Side-chain replacements in a nanobody against an HxsD-like protein

The target is an HxsD-like protein from Bacillota.

Target sequence: MMQMKNKLVLSKELYSYSYIGQAIIVYKRLTNISLIEDQKYWICEFDNCKYGIERTKKEFENYLIQLWNQGRGM

Starting nanobody (VHH) sequence: QVQLQESGGGLVQPGGSLRLSCAASGDIDNLDVMGWYRQAPGHQRELVAVKNIEGNIFYTESVKGRFTISRDNARKMVYLQMNSLKPEDTAVYYCNAIYLDETPTGALIHNYWGQGTQVTVSS

Computed backbone of the complex, before any changes:
């Protein structure tokens, strides 16, 4: 089965709703992101990625990791 | 360079109100996101609220219905109206601003932080 290119699946054990909500707000000018939830995952659906879907997905996840690190070290 | 200066912190009794202000100054025309974080002694810094230039808002659950974020984009100001304050709201509150620096190939996120303003809720 082919992976969904426009989706980023994030474990709820690793990524908080609060930081995902913030990141969606930050990225609003670059892409539209819809958040879907299931029992174990946050599922981010990307639409209209200004700089391409693969780059945007990578940068979005890196930003979440940065937020996690800043929250612990700040 | 961008500098952020918070004001409006202080000592207040439980149930009281405070309004925090943050002014951005320096070498930037627009700030894509502005917001507030807080850190209590012995705790990690936590998100309180953010608002982007288009008006989209996110609040952490513990402050919904009590705190209101607002912005004056022309003056590069962000505010936090804090009502129904509780002792657990005691913290240093930090202003945060984000500039999205777009290049031909992508966007870079630049974070700016203030020095913080103390809010103490105590009887």
């Amino acid at each position: 089965m082919m992976q969904m290119k426009n989706k980023l699946v994030l474990s709820k054990e690793l990524y908080s709703y609060s930081y995902i909500g913030q990141a969606i707000i930050v990225y609003k000018r670059l892409t539209n992101i819809s958040l879907i939830e299931d029992q174990k995952y946050w599922i981010c659906e990307f639409d209209n990625c200004k700089y391409g879907i693969e780059r945007t997905k990578k940068e979005f996840e890196n930003y979440l990791i940065q937020l996690w690190n800043q929250g612990r070290g700040m | 360079q961008v500098q952020l200066q918070e004001s409006g912190g202080g000592l207040v009794q439980p149930g009281g109100s405070l309004r925090l202000s943050c002014a951005a100054s320096g070498d930037i025309d627009n700030l894509d996101v502005m917001g507030w974080y807080r850190q209590a002694p012995g705790h990690q810094r936590e998100l309180v609220a953010v608002k982007n230039i288009e008006g989209n808002i996110f609040y952490t659950e513990s402050v919904k219905g009590r705190f209101t974020i607002s912005r004056d984009n022309a003056r590069k100001m962000v505010y936090l109206q804090m009502n129904s304050l509780k002792p657990e709201d005691t913290a240093v509150y930090y202003c945060n601003a984000i500039y999205l620096d777009e290049t031909p190939t992508g966007a870079l996120i630049h974070n700016y932080w203030g020095q913080g303003t103390q809010v103490t809720v105590s009887s």

All structures and outcomes here come from a prediction model, not from measurement, and real binding may differ.

1. What does D32→Y in the binder's CDR1 do to the starting design? Predicted affinity is higher, and this mutant becomes the incumbent, the design on which later mutants are built and judged. D32 forms a salt bridge with target R29, whereas Y32 lies against that arginine and hydrogen-bonds to its backbone. The arginine also changes binder partners, pairing with E54 and giving up its bonds to E102 and the L100 backbone. A ring probably suits the arginine's long side chain, especially with another acid available to meet the charge.

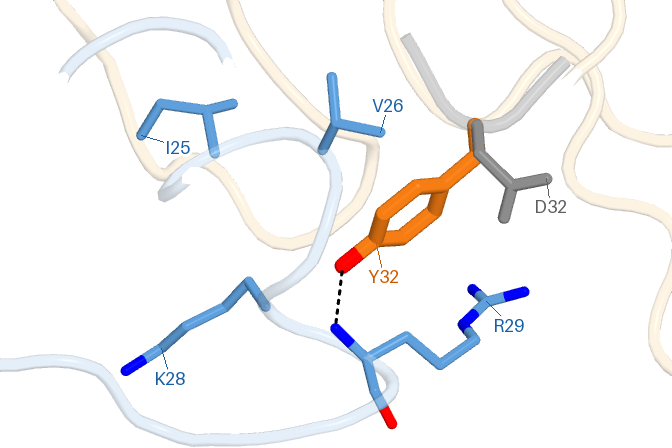
D32→Y, with the old side chain in gray, the new one in orange and target I25, V26, K28 and R29 in blue. Only one of the repeated predictions is pictured each time, with dashes for its possible hydrogen bonds; only those that persist from model to model count as bonds in the text.

2. How does T103→S in CDR3 compare? It ranks about level, so the incumbent stays. Either residue hydrogen-bonds to target Y51 through its own backbone, which may be why threonine's extra methyl group matters little.

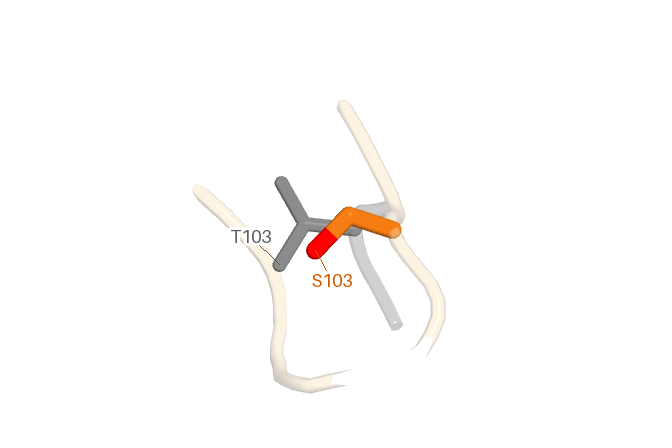
T103→S, with no target residue near enough to draw.

3. What follows from F58→Y + A107→G, in CDR2 and CDR3? The mutant is predicted to bind much more weakly and is dropped. Y58 keeps the phenylalanine's contacts with target Y17, S18, G21 and I25. Glycine loses the alanine's packing against target L30, and binder T103 loses its bond to target Y51. A looser CDR3 could be responsible, but the added hydroxyl at 58 cannot be ruled out.

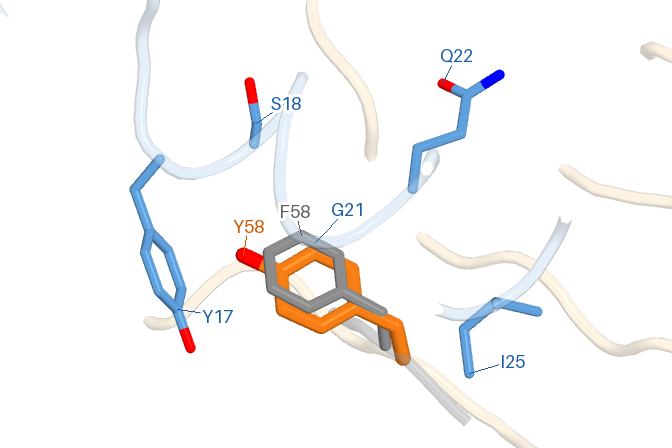
F58→Y beside target Y17, S18, G21, Q22 and I25.

4. What is expected of I57→T in CDR2 + L100→V + A107→V in CDR3? The set is expected to help, and all three replacements enter the incumbent. V107 keeps the contact with target L30, reaches target Y51 and makes a backbone hydrogen bond to target E59. V100 largely withdraws from target R29 and L30, while residue 57 only grazes target I25 either way. Fuller nonpolar packing at 107 plausibly outweighs the loss of backbone bonds from binder T103 and T105, though no replacement is tested alone.

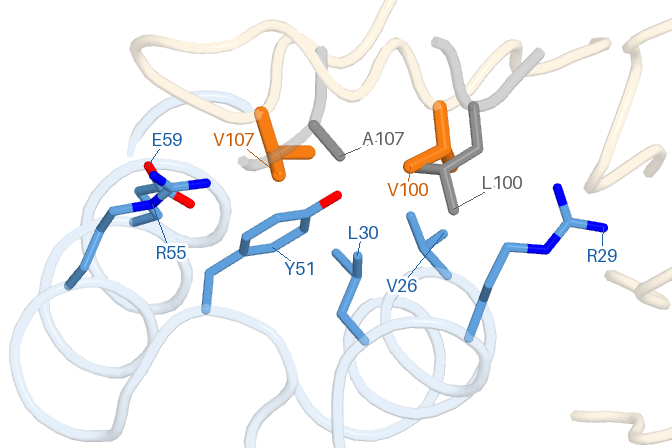
A107→V and L100→V among target V26, R29, L30, Y51, R55 and E59.

5. How does the complex respond to V50→Y + N111→L, in CDR2 and CDR3? The pair is predicted to destabilize it greatly and is not kept. V50 fits against target Q22 and I25, but Y50 retains only Q22. Residue 111 remains marginal, brushing target Q66 and Q70 and now Y63. The likelier culprit is tyrosine, which may be too large for this spot against the target helix.

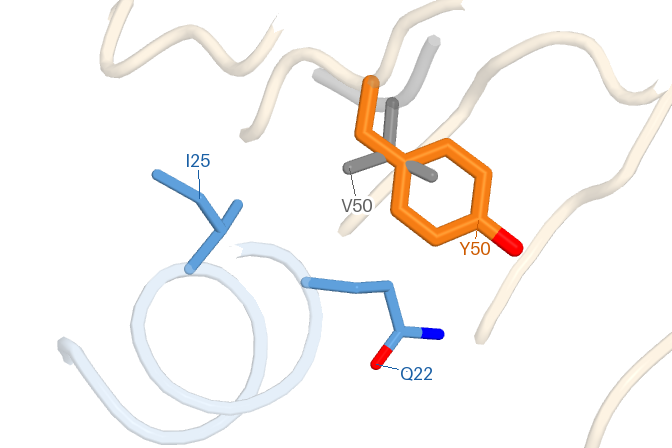
V50→Y next to target Q22 and I25.

6. Where does F58→S + I109→A rank? Far lower, leaving the incumbent in place. The F58 ring covers target Y17, S18 and G21, whereas serine touches only target I25. In CDR3, I109 spans target V26 and Y63, and alanine reaches just Y63. Both replacements remove nonpolar surface, and either or both could account for the drop.

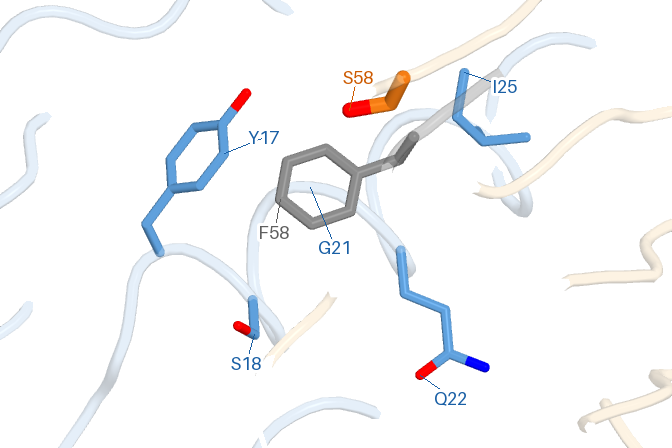
F58→S facing target Y17, S18, G21, Q22 and I25.

7. What is the effect of L31→I in CDR1? Predicted affinity is essentially unchanged, and L31 stays. Neither isomer makes lasting contact with the target. New contacts appear elsewhere, from binder T103 to target R55 and from binder V107 to target E59, without evident benefit.

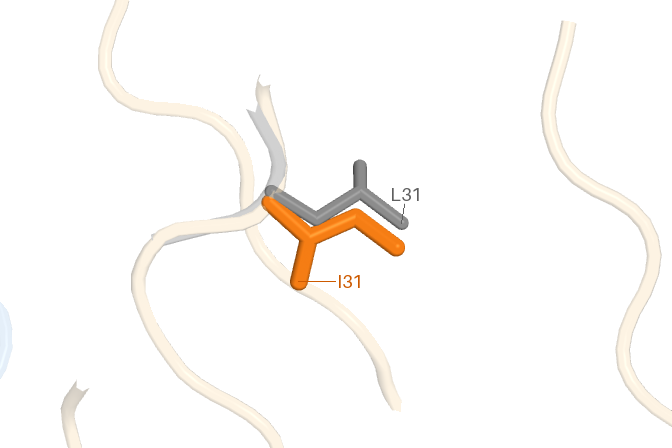
L31→I, with no target residue in drawing range.

8. How does T105→D + N111→S in CDR3 fare? This mutant is predicted to bind more tightly and takes over as the incumbent. T105 lightly touches target R55, and N111 skims target Q66 and Q70, but neither new residue has a steady partner. Binder Q44 also loses contact with target G71. The contacts do not explain the gain.

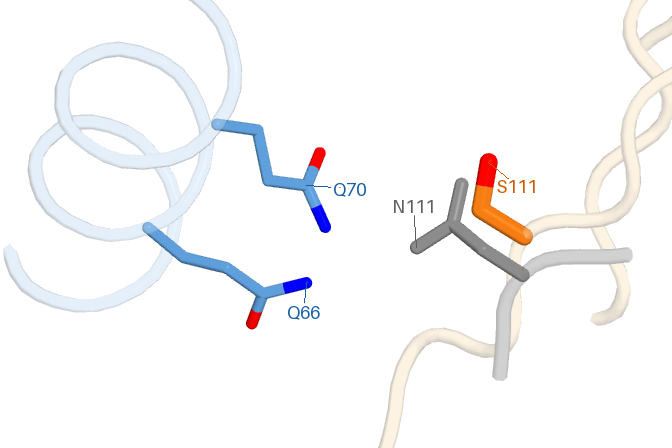
N111→S near target Q66 and Q70.

9. What comes of E54→S + F58→V + I109→F? The combination is expected to hurt badly and is discarded. S54 cannot keep the salt bridge to target R29, although binder E102 picks it up. V58 leaves target Y17 and S18, touching target G21 and I25, while F109 adds target Y27 to the isoleucine's contacts. The two CDR2 losses may outweigh that addition, or the larger residue at 109 may itself fit poorly.

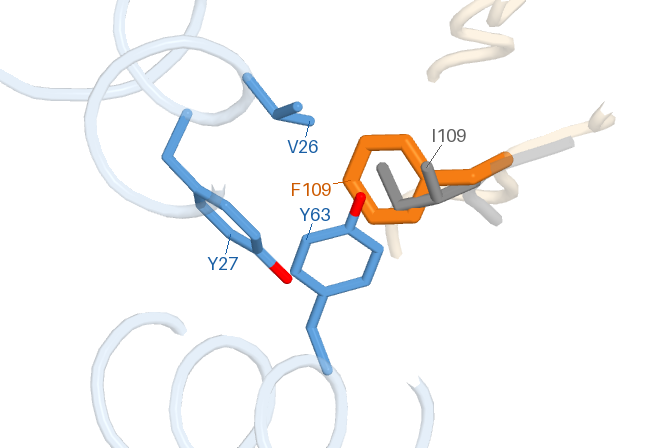
I109→F against target V26, Y27 and Y63.

10. Does I28→T + N56→D + L108→R, one replacement in each CDR, move the ranking? It hardly shifts, and the incumbent holds. Binder positions 28 and 108 have no stable target contact before or after. N56 rests against target K28, and D56 turns that contact into a salt bridge. Charged groups must shed some water to pair, which may cancel the benefit.

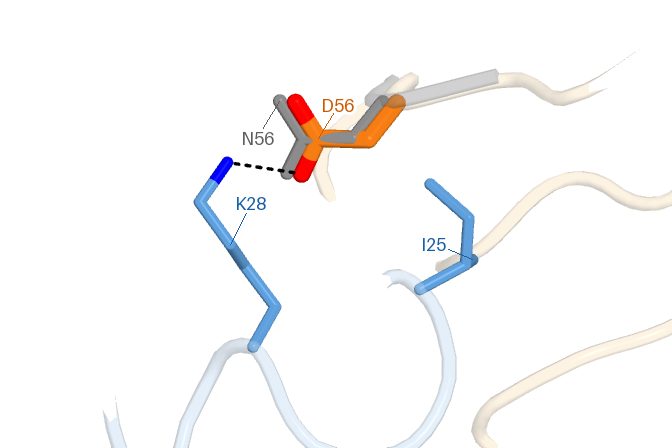
N56→D beside target I25 and K28.

11. What about N56→D + T103→S? Predicted affinity is about the same, so neither is adopted. The salt bridge from D56 to target K28 forms again. Where T103 only brushes target R55, the backbones of binder S103 and P104 now hydrogen-bond to it. Extra polar contacts in a model need not mean a more stable complex.

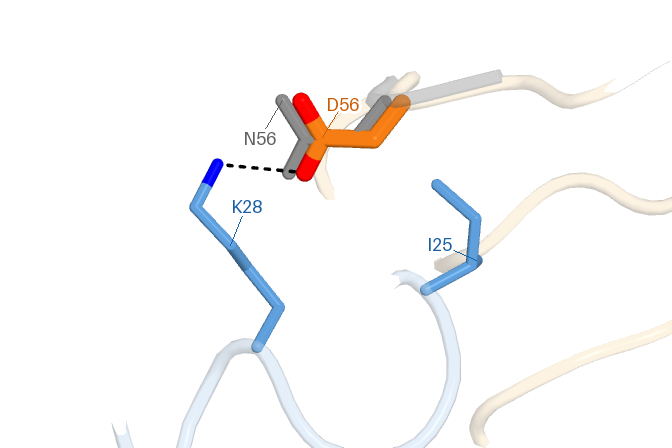
N56→D with target K28 and I25 alongside.

12. Which way does Y32→H + F58→L take the design? It ranks lower and is set aside. In the incumbent, Y32 touches target V26 and R29, but the smaller histidine reaches only R29. L58 keeps target Y17 and G21 while losing target S18, as does binder L47. Reduced coverage at both sites is a reasonable explanation, though their shares cannot be separated.

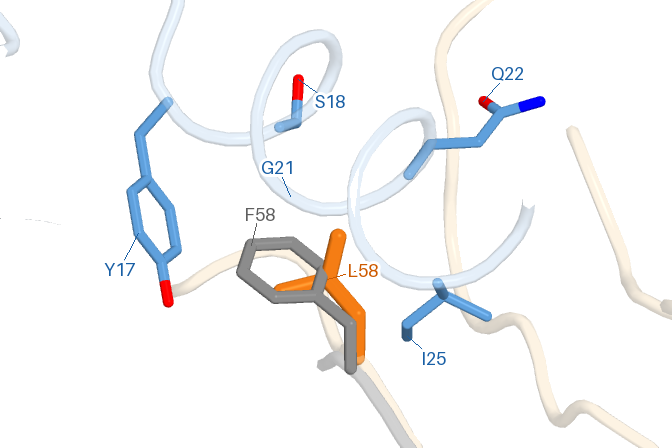
F58→L alongside target Y17, S18, G21, Q22 and I25.

13. What does T103→S do alone in the present incumbent? It is expected neither to help nor to hurt, and T103 remains. Both residues make only glancing contact with target R55. As in mutant 2, the methyl group seems unimportant.

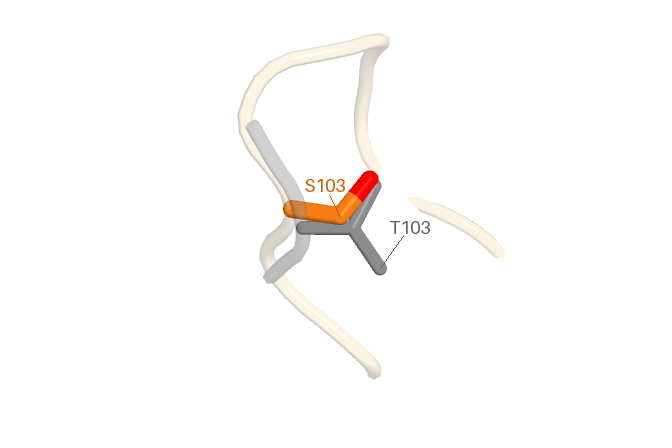
T103→S, with no target residue close enough to appear.

14. What happens with V100→L + V107→A, which restores two starting residues? Predicted affinity is lower, so both valines stay. L100 regains target R29, but A107 holds only target L30, and both it and binder E102 lose their packing against target Y51. Hydrogen bonds gained elsewhere do not make up the difference. Because T57 is retained, the comparison supports the valines of mutant 4 as a pair, without telling which matters more.

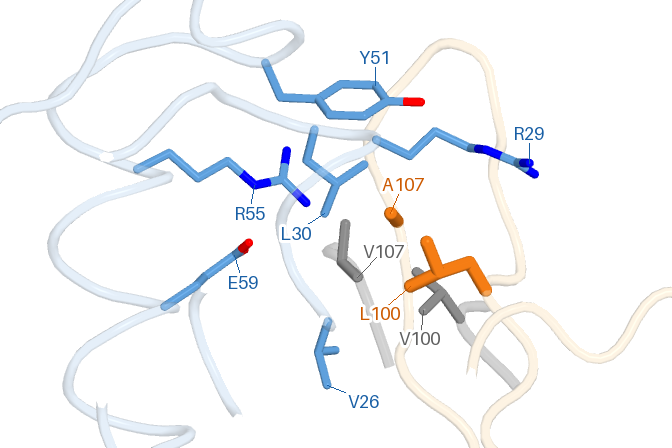
V107→A and V100→L amid target V26, R29, L30, Y51, R55 and E59.

15. How does N56→D + H110→T compare? The mutant is predicted to bind about as tightly as the incumbent and does not displace it. D56 again trades simple contact with target K28 for a salt bridge, while CDR3 position 110 has no persistent partner in either form. Three mutants now share this bridge without a clear gain.

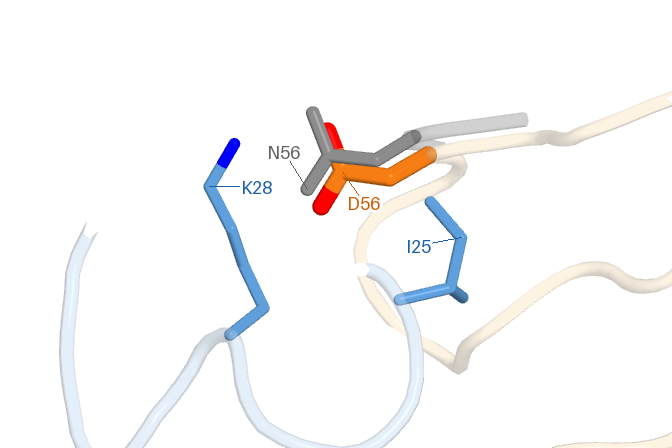
N56→D near target I25 and K28.

16. What results from V50→N + N56→G + F58→Q, all in CDR2? The set is predicted to destabilize the complex and is rejected. N50 scarcely meets target Q22 and I25, where valine sits snugly, and G56 loses target K28. Q58 hydrogen-bonds to the target backbone at S18 and Q22 but gives up target Y17. The bridge from binder E54 to target R29 also goes. Polar bonds appear to be a poor exchange for nonpolar packing along this helix.

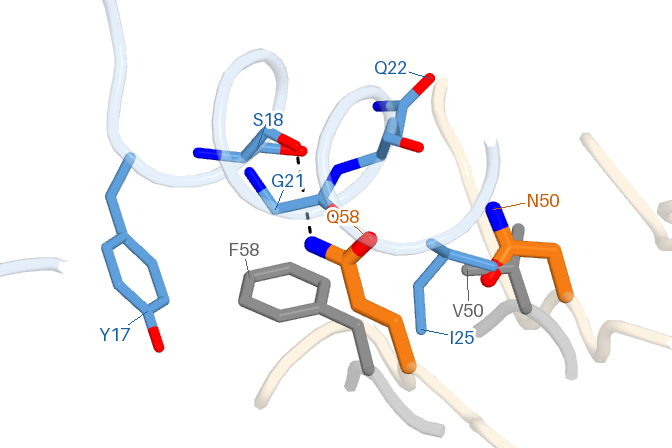
F58→Q and V50→N opposite target Y17, S18, G21, Q22 and I25.

17. Is T57→W + I109→K expected to help or hurt? It is expected to hurt, and the incumbent stands. Despite its size, W57 merely grazes target I25, as threonine does. K109 keeps target V26 and Y63 and adds a hydrogen bond to target Y27, but binder E102 and V107 stop packing against target Y51. That loss, or the cost of placing a charge among nonpolar groups, may explain the result.

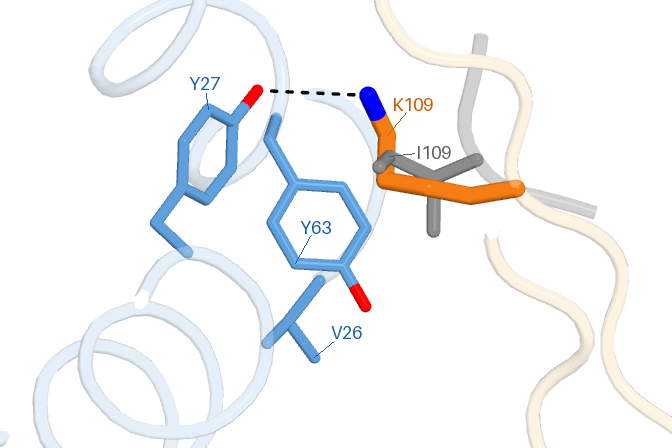
I109→K beside target V26, Y27 and Y63.

18. What does the model make of Y32→D + V100→N? Predicted affinity is much lower, and neither replacement is kept. D32 recovers its salt bridge with target R29, but the ring's packing against target V26 and R29 disappears, along with the bridge from binder E54. N100 replaces valine's faint contacts with a hydrogen bond to the backbone of target V26. Mutant 1 suggests that losing tyrosine causes at least part of the drop.

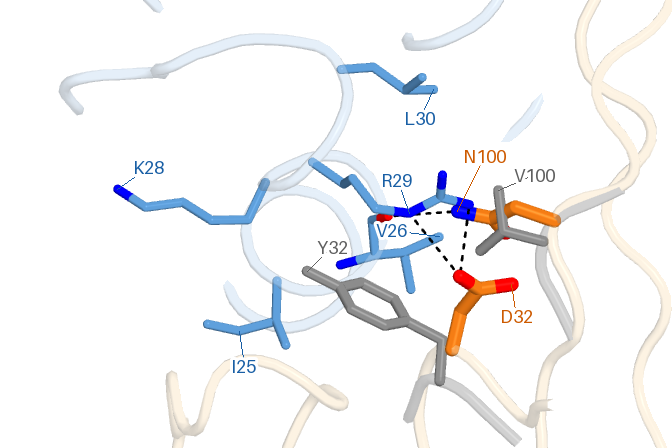
Y32→D and V100→N with target I25, V26, K28, R29 and L30.

19. How does F58→W + I98→V fare? It is predicted to bind more weakly, so the incumbent is unchanged. Tryptophan keeps target Y17 and G21 and extends to target I24 and L35, but loses target S18. In CDR3, V98 touches target V26 just as isoleucine does. The larger ring may sit less well, or the shorter valine may pack less fully; the contacts do not settle it.

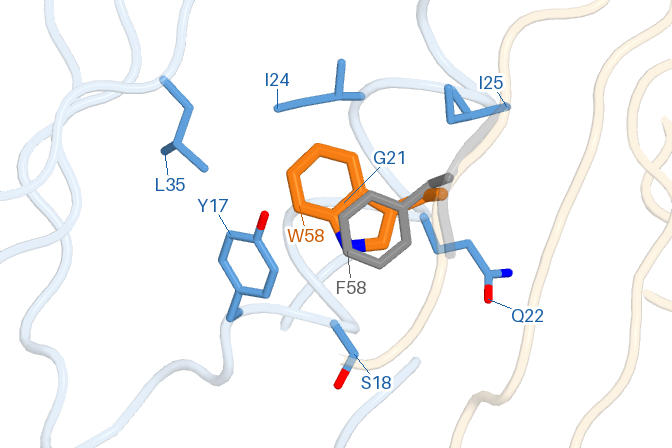
F58→W among target Y17, S18, G21, Q22, I24, I25 and L35.

The best design overall is mutant 8, carrying D32→Y + I57→T + L100→V + T105→D + A107→V + N111→S. It ranks far higher than the start, and its interface is predicted with confidence.

Final sequence: QVQLQESGGGLVQPGGSLRLSCAASGDIDNLYVMGWYRQAPGHQRELVAVKNIEGNTFYTESVKGRFTISRDNARKMVYLQMNSLKPEDTAVYYCNAIYVDETPDGVLIHSYWGQGTQVTVSS

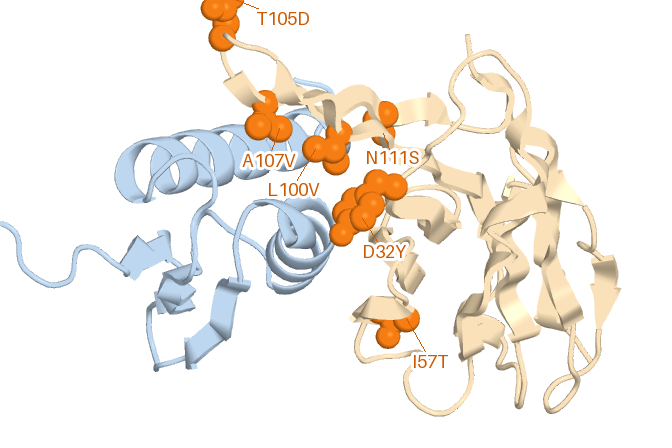
The whole final complex, with the target in pale blue, the binder in pale orange and side chains that differ from the start as orange spheres.

The predictions favor a binder that covers the target's helical surface with nonpolar side chains of matching size. The clearest case is tyrosine at binder position 32, against target V26 and R29, with binder E54 supplying the salt bridge. Phenylalanine is favored at 58, over target Y17, S18 and G21, where the glycine presumably leaves room for a flat ring. Every mutant replacing it ranks lower, though each carries another change too. With the same caveat, the predictions favor valine at 50 against target Q22 and I25, isoleucine at 109 between target V26 and Y63, and valines at 100 and 107, the latter against target L30 and Y51.

Other binder contacts persist in the models but are never varied: V33 and L47 add packing, Y37 hydrogen-bonds to target Q22, N52 bonds to the backbone of target I25, and E102 engages target K50 and Y51. Binder D105 and S111 are favored together for no visible reason, while the replacements tried at 28, 31, 103, 108 and 110, and aspartate at 56, make little difference.

The predictions argue against shrinking the main packing residues, making them small and polar or charged, or adding bulk at binder positions 50 and 58. A new hydrogen bond or salt bridge is not, by itself, a reason to expect tighter binding to this target.